Interviewer: What is the starting design, and how does it sit on its target?

The target, a 3-oxoacyl-[acyl-carrier-protein] reductase from Pseudomonadota: MLPDILINNAGITSDQIFLRMKDEEWDKVIDTNLNGVFNLSKIFVKNMIKNKKGRIINISSISGLMGNPGQVNYSSSKSALNGFTKSLAKELGSRNITVNCVAPGYIDTDMTSFLDEDSKKQIEKSIPLGRLGSGEDISKLVAFLASDEASYITGQTISIDGGLLMY

The starting minibinder, 76 residues long: MKTQYELIKELLEKAGKKKEEEPEDLLPIVGAGSAKPFPSFFDNIPGWEKVGEPQPLPNPDSPNPIWVQFFRRKKQ

Modelled complex:
């Protein structure tokens, strides 16, 4: 029997300005970030429907909500998860399955380690909480959304970004 | 030729070796498809512990696999 909780966190970047963006840079980002979510969700959803219990949590990005230069592929792939989440939540609600998105802001990870201190300080100034997020900030929200306590939250995109983007 | 369902079941068996483990206590997290499959923010998930190493799942849309890390609920 497959697990009743699925966290879709597949995400790669292949940043390039639109004029120079190659087909393969577009295709690989869409294939991983969006088609990967579709393929895995199809597999796990069958078992969740049988058990009338499930949690699907899609990891988007603030980039999917606000966009960034050089990220037409990434932002598109992450923005598409919002519609995916809403439609699937509506289909699966009667089976006691919730489907939600989490949209992280700037998180202090290996992906942000290339930034120098001046760049980090400028980013932190734009964040109302005045700091980059931590992995623990994200994992706590994910653990909550996966729990029985979150049974009435479905179809939502929740930004967790220190207040960077308010919508 | 194995279906994606059969592949996932095999990955679950590789990741969870204890027979008494309930499958619904496992938490699959899908990583990136290539060089760094998992960002550090899933190194620790409150109330959960890792089960085995990340397992590759073929992705029909890409030559790169999708990497899956399983977790299980911590006992009280």
């Amino acid at each position: 029997m497959l697990p009743d909780i699925l966290i879709n966190n597949a995400g790669i970047t292949s940043d390039q300005i639109f004029l120079r963006m190659k087909d393969e840079e577009w295709d690989k980002v869409i294939d991983t970030n969006l088609n990967g979510v579709f393929n895995l969700s199809k597999i796990f959803v069958k078992n969740m429907i049988k058990n009338k219990k499930g949690r699907i949590i899609n990891i988007s990005s603030i980039s999917g909500l606000m966009g960034n230069p050089g990220q037409v592929n990434y932002s598109s792939s992450k923005s598409a998860l919002n519609g995916f989440t809403k439609s699937l939540a509506k289909e699966l609600g009667s089976r006691n399955i919730t489907v939600n998105c989490v949209a992280p802001g700037y998180i202090d990870t290996d992906m942000t380690s290339f930034l120098d201190e001046d760049s980090k300080k400028q980013i932190e100034k734009s964040i109302p909480l005045g700091r980059l997020g931590s992995g623990e900030d994200i994992s706590k929200l994910v653990a909550f959304l996966a729990s029985d306590e979150a049974s009435y939250i479905t179809g939502q995109t929740i930004s967790i970004d220190g207040g960077l983007l308010m919508y | 030729m194995k279906t994606q369902y059969e592949l996932i079941k095999e990955l679950l068996e590789k990741a969870g070796k204890k027979k008494e483990e309930e499958p619904e206590d496992l938490l699959p997290i899908v990583g990136a498809g290539s060089a760094k499959p998992f960002p550090s923010f899933f190194d620790n998930i409150p109330g959960w512990e890792k089960v085995g190493e990340p397992q590759p799942l073929p992705n029909p849309d890409s030559p790169n696999p999708i990497w899956v890390q399983f977790f299980r609920r911590k006992k009280q």

Designer: The binder's first strand pairs with the target's backbone from Ile7 to Ala10. Its first helix rests against target Leu2, Ile43 and Phe44, while its loop from Phe41 to Pro46 covers the target helix spanning Gly135 to Ala143. All structures and outcomes here come from evaluating computer-modelled interfaces, not from measurement.

Interviewer: What does I8V+D61K do?

Designer: It is predicted to be tolerated, with no gain. In the binder's helix, the smaller Val8 keeps target Phe44 but loses Ile43. Loop residue 61 stays beside target Asp31 but gives up its hydrogen bond to Asn39. The starting design remains the working design.

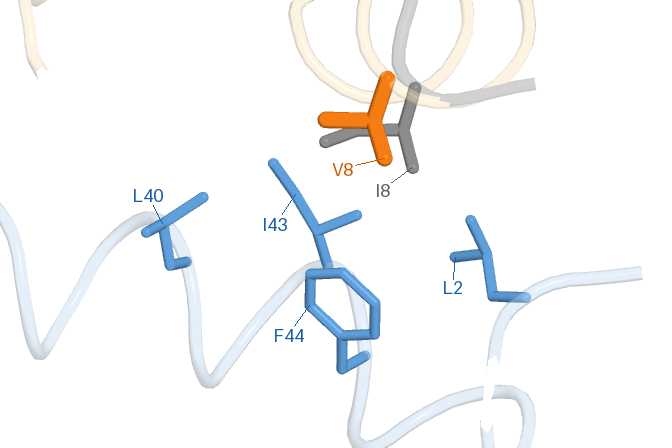
I8V near target Leu2, Leu40, Ile43 and Phe44, with the old side chain gray, the new one orange and target residues blue. The close-ups each come from a single predicted structure, whose polar contacts are dashed; some don't hold up in repeat predictions, and the text doesn't count them.

Interviewer: And L26M+P46S?

Designer: This ranks about the same and is set aside. Either side chain at strand position 26 only grazes target Pro3. Binder Ser46 loses most of proline's contact with target Ser139, Lys140 and Ala143, which suggests that contact is dispensable.

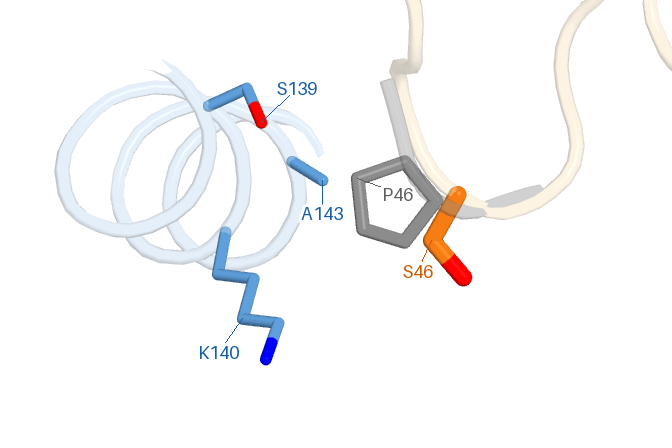
P46S beside target Ser139, Lys140 and Ala143.

Interviewer: How about Q4L+I45L?

Designer: The predicted effect is neutral, so neither is kept. Binder Leu4 settles against target Leu40 and Ile43, closer than glutamine, and Leu45 adds target Ser139 to its contact with Ala143. The extra packing brings no evident benefit.

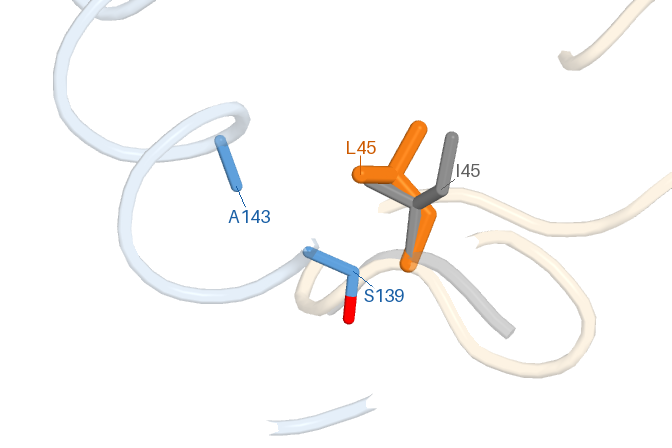
I45L with target Ser139 and Ala143.

Interviewer: What happens with E24S+P28V?

Designer: It ranks far better and becomes the working design. Binder Val28 keeps proline's contacts with target Pro3, Leu6 and Phe44, and adds a backbone hydrogen bond to Ile5. Unlike proline, valine has a backbone NH to donate, and it suits a strand. In the preceding loop, Ser24 and Pro23 now both hydrogen-bond to target Asp4, and an acidic side chain near that aspartate is gone. Longer strand pairing is a plausible explanation, though neither replacement is isolated.

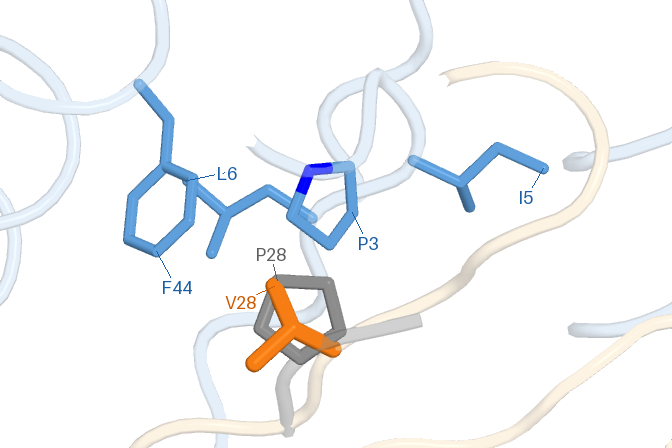
P28V among target Pro3, Ile5, Leu6 and Phe44.

Interviewer: What about P23Q+F42Y?

Designer: That is predicted to be very damaging and is dropped. Binder Gln23 loses proline's hold on target Met1 and Asp4, including the backbone bond. Tyr42 hydrogen-bonds to target Asn9 but leaves Ile7, Ile59, Ser139 and Val142. Its hydroxyl may fit poorly in that largely nonpolar patch, but either change could be responsible.

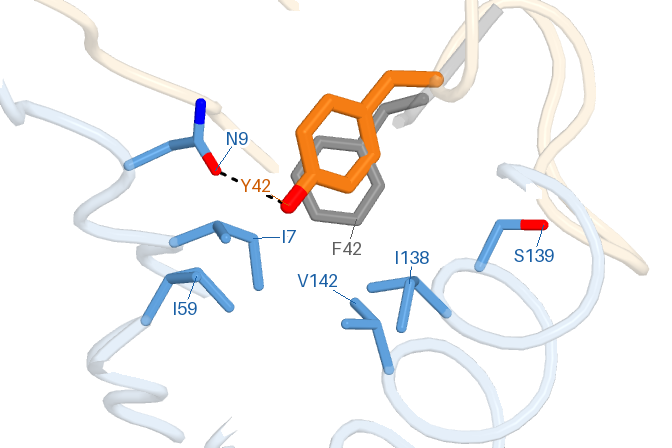
F42Y with target Ile7, Asn9, Ile59, Ile138, Ser139 and Val142.

Interviewer: And V30K+R73M?

Designer: It ranks far worse, so we keep the working design. Binder Val30 lies against target Leu6, Asn8, Leu40 and Phe44, with backbone bonds to Ile7 and Asn9. Lys30 loses all that and merely brushes Asn9 and Ala10, probably because a long, charged chain fits badly there. Position 73, in the binder's third strand, loses only a faint contact with target Ile5.

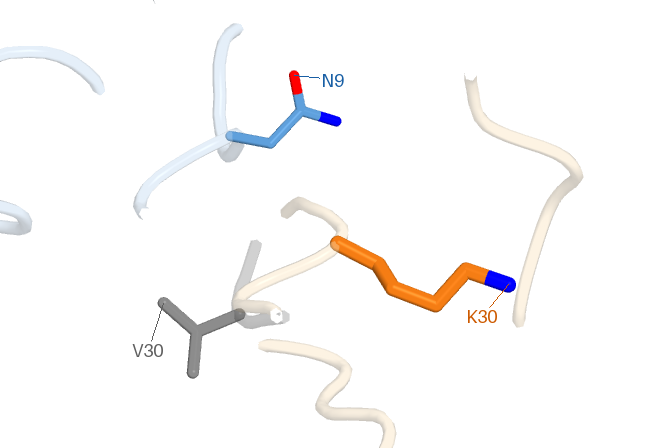
V30K near target Asn9, with the old binder laid onto the new pose.

Interviewer: How does F42L+P46L fare?

Designer: It is predicted to be tolerated but isn't adopted. Binder Leu42 keeps phenylalanine's contacts with target Asn9, Ile59, Ser139 and Val142, losing Ile7, so an aromatic ring seems optional. Leu46 only skims the target helix that proline rests on.

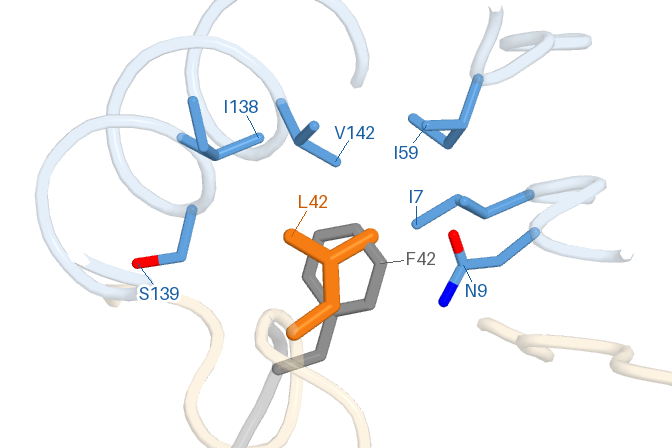
F42L with target Ile7, Asn9, Ile59, Ile138, Ser139 and Val142.

Interviewer: What about P23F+F42L?

Designer: The predicted effect is strongly negative, and the pair is discarded. Binder Phe23 loses target Asp4 and hardly reaches Met1, while Leu42 loses Ile7 and Val142. Since F42L is tolerated in the previous mutant, suspicion falls on P23F. Proline's rigidity may position the loop for its backbone bond.

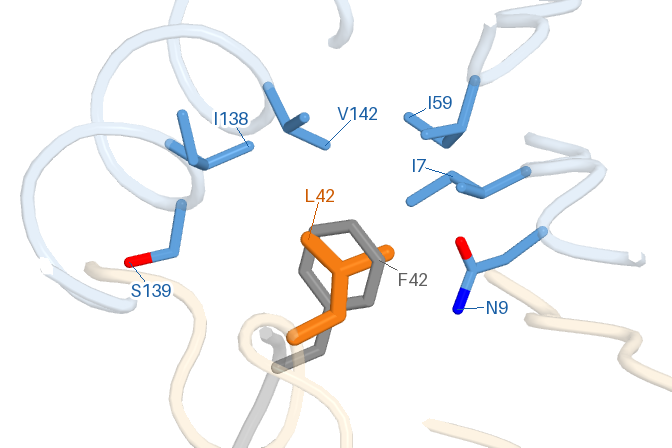
F42L amid target Ile7, Asn9, Ile59, Ile138, Ser139 and Val142.

Interviewer: And V30K+F42E?

Designer: It is expected to hurt greatly and isn't kept. Binder Lys30 again loses the strand pairing, and Glu42 has no lasting contact with the target. The binder shifts, with its Leu26 taking over target Ile5 from Leu27. Charges at these two largely nonpolar sites probably unseat it.

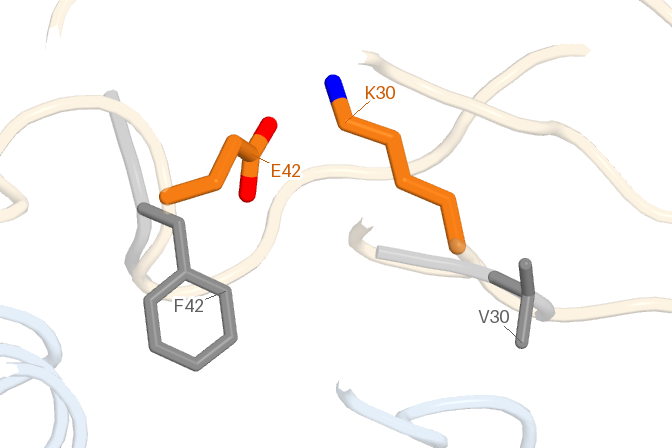
V30K+F42E, with the old binder laid onto the new pose and no target residue close enough to draw.

Interviewer: What does L27A+V28H do?

Designer: This mutant ranks far worse and is set aside. In the binder's strand, the short Ala27 retains target Ile5 but loses Ile7. His28 keeps only target Pro3, giving up Leu6, Phe44 and the backbone bonds to Ile5 and Ile7. Less nonpolar bulk at one position and a polar ring at the next apparently undo the pairing.

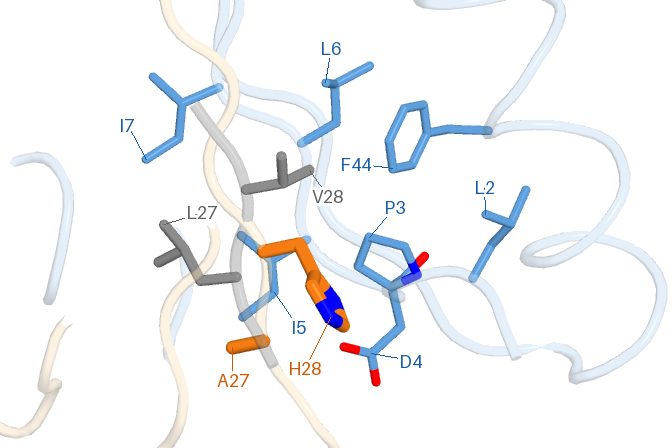
L27A+V28H along target Leu2 to Ile7, with Phe44.

Interviewer: How about V30T+I45L?

Designer: It is predicted to be advantageous and becomes the working design. Binder Thr30 is branched like valine, but its hydroxyl can bond to the target backbone at Asn9 and Ala10. It keeps target Leu40 and the pairing with Ile7, while losing Leu6, Asn8 and Phe44. Binder Leu45 adds target Ser139, and Tyr5 gains a hydrogen bond to target Asn47. I45L shows no benefit alongside Q4L, so threonine is the likelier contributor, though it isn't isolated.

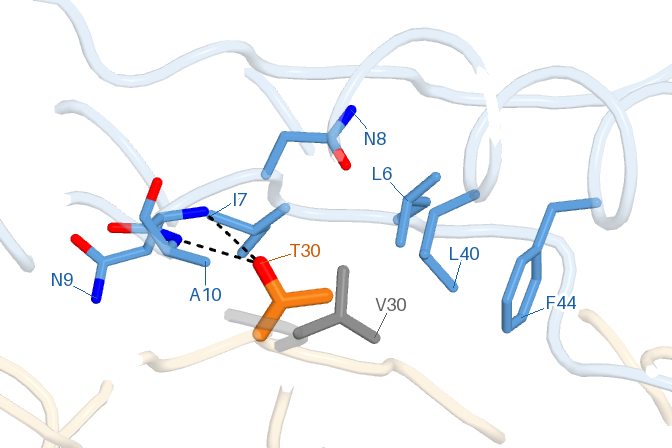
V30T with target Leu6 to Ala10, Leu40 and Phe44.

Interviewer: What happens with I8Y+F41V?

Designer: It ranks worse, so the working design stands. Binder Tyr8 keeps target Ile43 but loses Leu2 and Phe44, and Tyr5 loses its bond to target Asn47. Binder Val41 still meets target Gly135 and Ile138. The bulky tyrosine may displace the binder's helix, although the smaller valine could also matter.

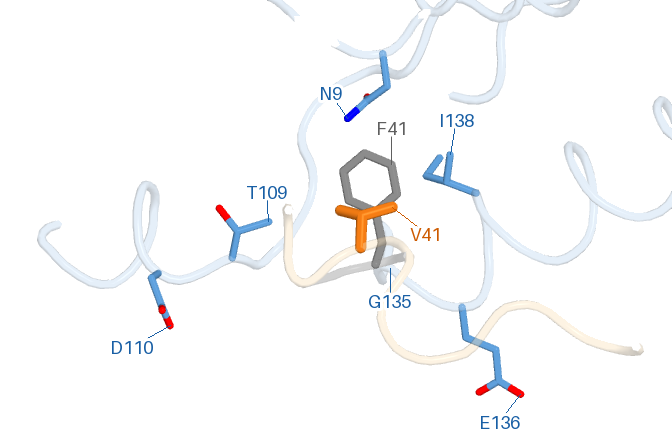
F41V near target Asn9, Thr109, Asp110, Gly135, Glu136 and Ile138.

Interviewer: And L27V+A32V?

Designer: The predicted effect is strongly negative, and neither is retained. Binder Val27 still touches target Ile5 and Ile7. Val32, just past the strand, keeps target Ala10 and trades Gly11 for Thr32. The binder's helix loses contact with target Asn47 and Pro3, but these modest changes don't explain so large a drop.

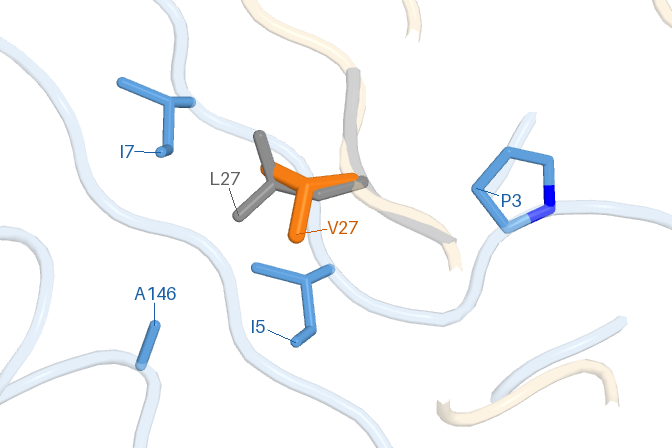
L27V with target Pro3, Ile5, Ile7 and Ala146.

Interviewer: What about V28I+F42M?

Designer: It ranks about level and isn't taken up. Binder Ile28, another branched nonpolar residue, preserves the backbone bonds and packing while adding target Pro3. Met42 no longer holds target Asn9, Ile59 or Val142, but binder Phe41 picks up Asn9 and Ser139, perhaps compensating.

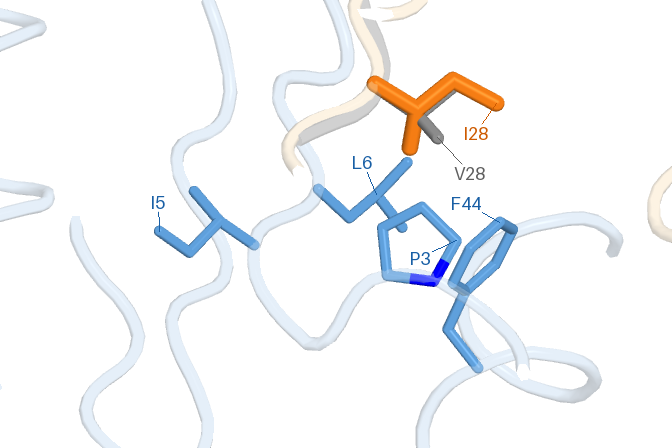
V28I among target Pro3, Ile5, Leu6 and Phe44.

Interviewer: How does I29L+T30R do?

Designer: It is expected to hurt and is dropped. Binder Leu29 keeps target Ile7 but loses Asn9. Arg30 still pairs with the target strand and reaches Asn8, Gly36, Leu40 and the backbone of Thr32. It lacks threonine's side-chain bonds to Asn9 and Ala10, however, and the new contacts may not make up for them.

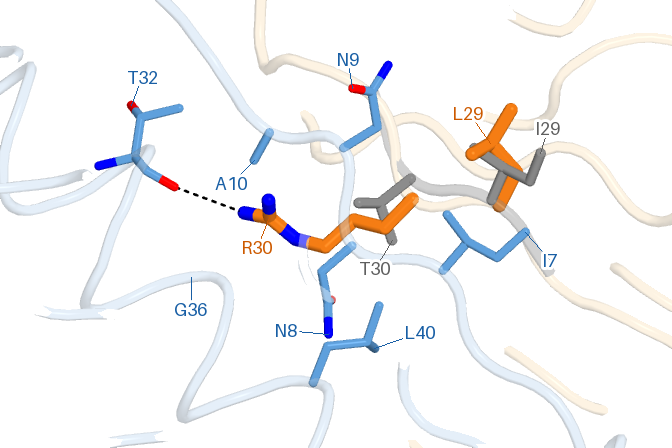
I29L+T30R with target Ile7 to Ala10, Thr32, Gly36 and Leu40.

Interviewer: And L27M+F41H?

Designer: It is predicted to be tolerated, leaving the working design unchanged. Binder Met27 covers target Ile5 and Ile7 as leucine does, and His41 takes phenylalanine's place against target Gly135 and Ile138. That loop position seems to accept a more polar ring.

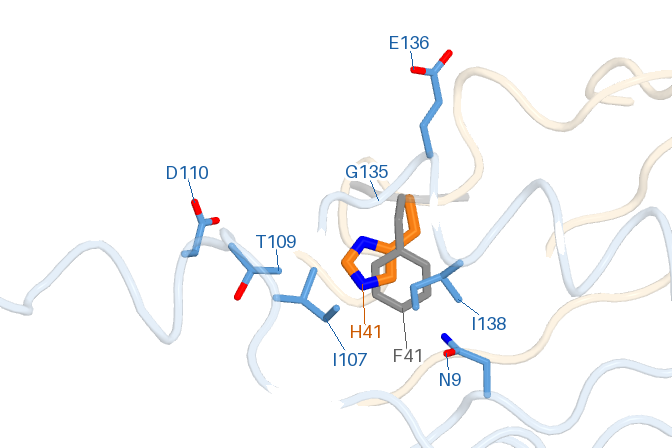
F41H near target Asn9, Ile107, Thr109, Asp110, Gly135, Glu136 and Ile138.

Interviewer: Which design is best overall?

Designer: The one carrying E24S+P28V+V30T+I45L. It ranks far better than the start, and its interface is predicted with confidence.

Its sequence: MKTQYELIKELLEKAGKKKEEEPSDLLVITGAGSAKPFPSFFDNLPGWEKVGEPQPLPNPDSPNPIWVQFFRRKKQ

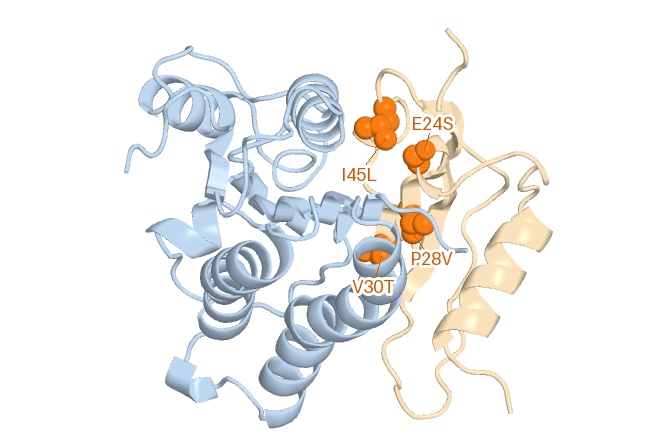
The whole final complex, with the target pale blue, the binder pale orange and the side chains that differ from the start as orange spheres.

Interviewer: So what does this target want from a binder?

Designer: The predictions favor, above all, sustained backbone pairing along target Asp4 to Ala10. On the binder, that goes with Pro23 and Ser24 leading into the strand, leucine or methionine at 27 over target Ile5 and Ile7, and valine or isoleucine at 28 against target Leu6 and Phe44. Position 30 does best with threonine, compact and able to bond to the target backbone.

Around that strand, they favor a modest aliphatic residue at binder position 8 facing target Phe44, and a nonpolar one at 42 near target Ile59 and Val142. Binder positions 26, 45 and 46 look more forgiving.

They argue against replacing Pro23, and against proline or histidine at 28, long charged residues at 30, and tyrosine or glutamate at 42. Tyrosine at 8, shortening Leu27 and enlarging Ala32 are also suspect. Because the replacements come in pairs, each single-position preference remains an inference.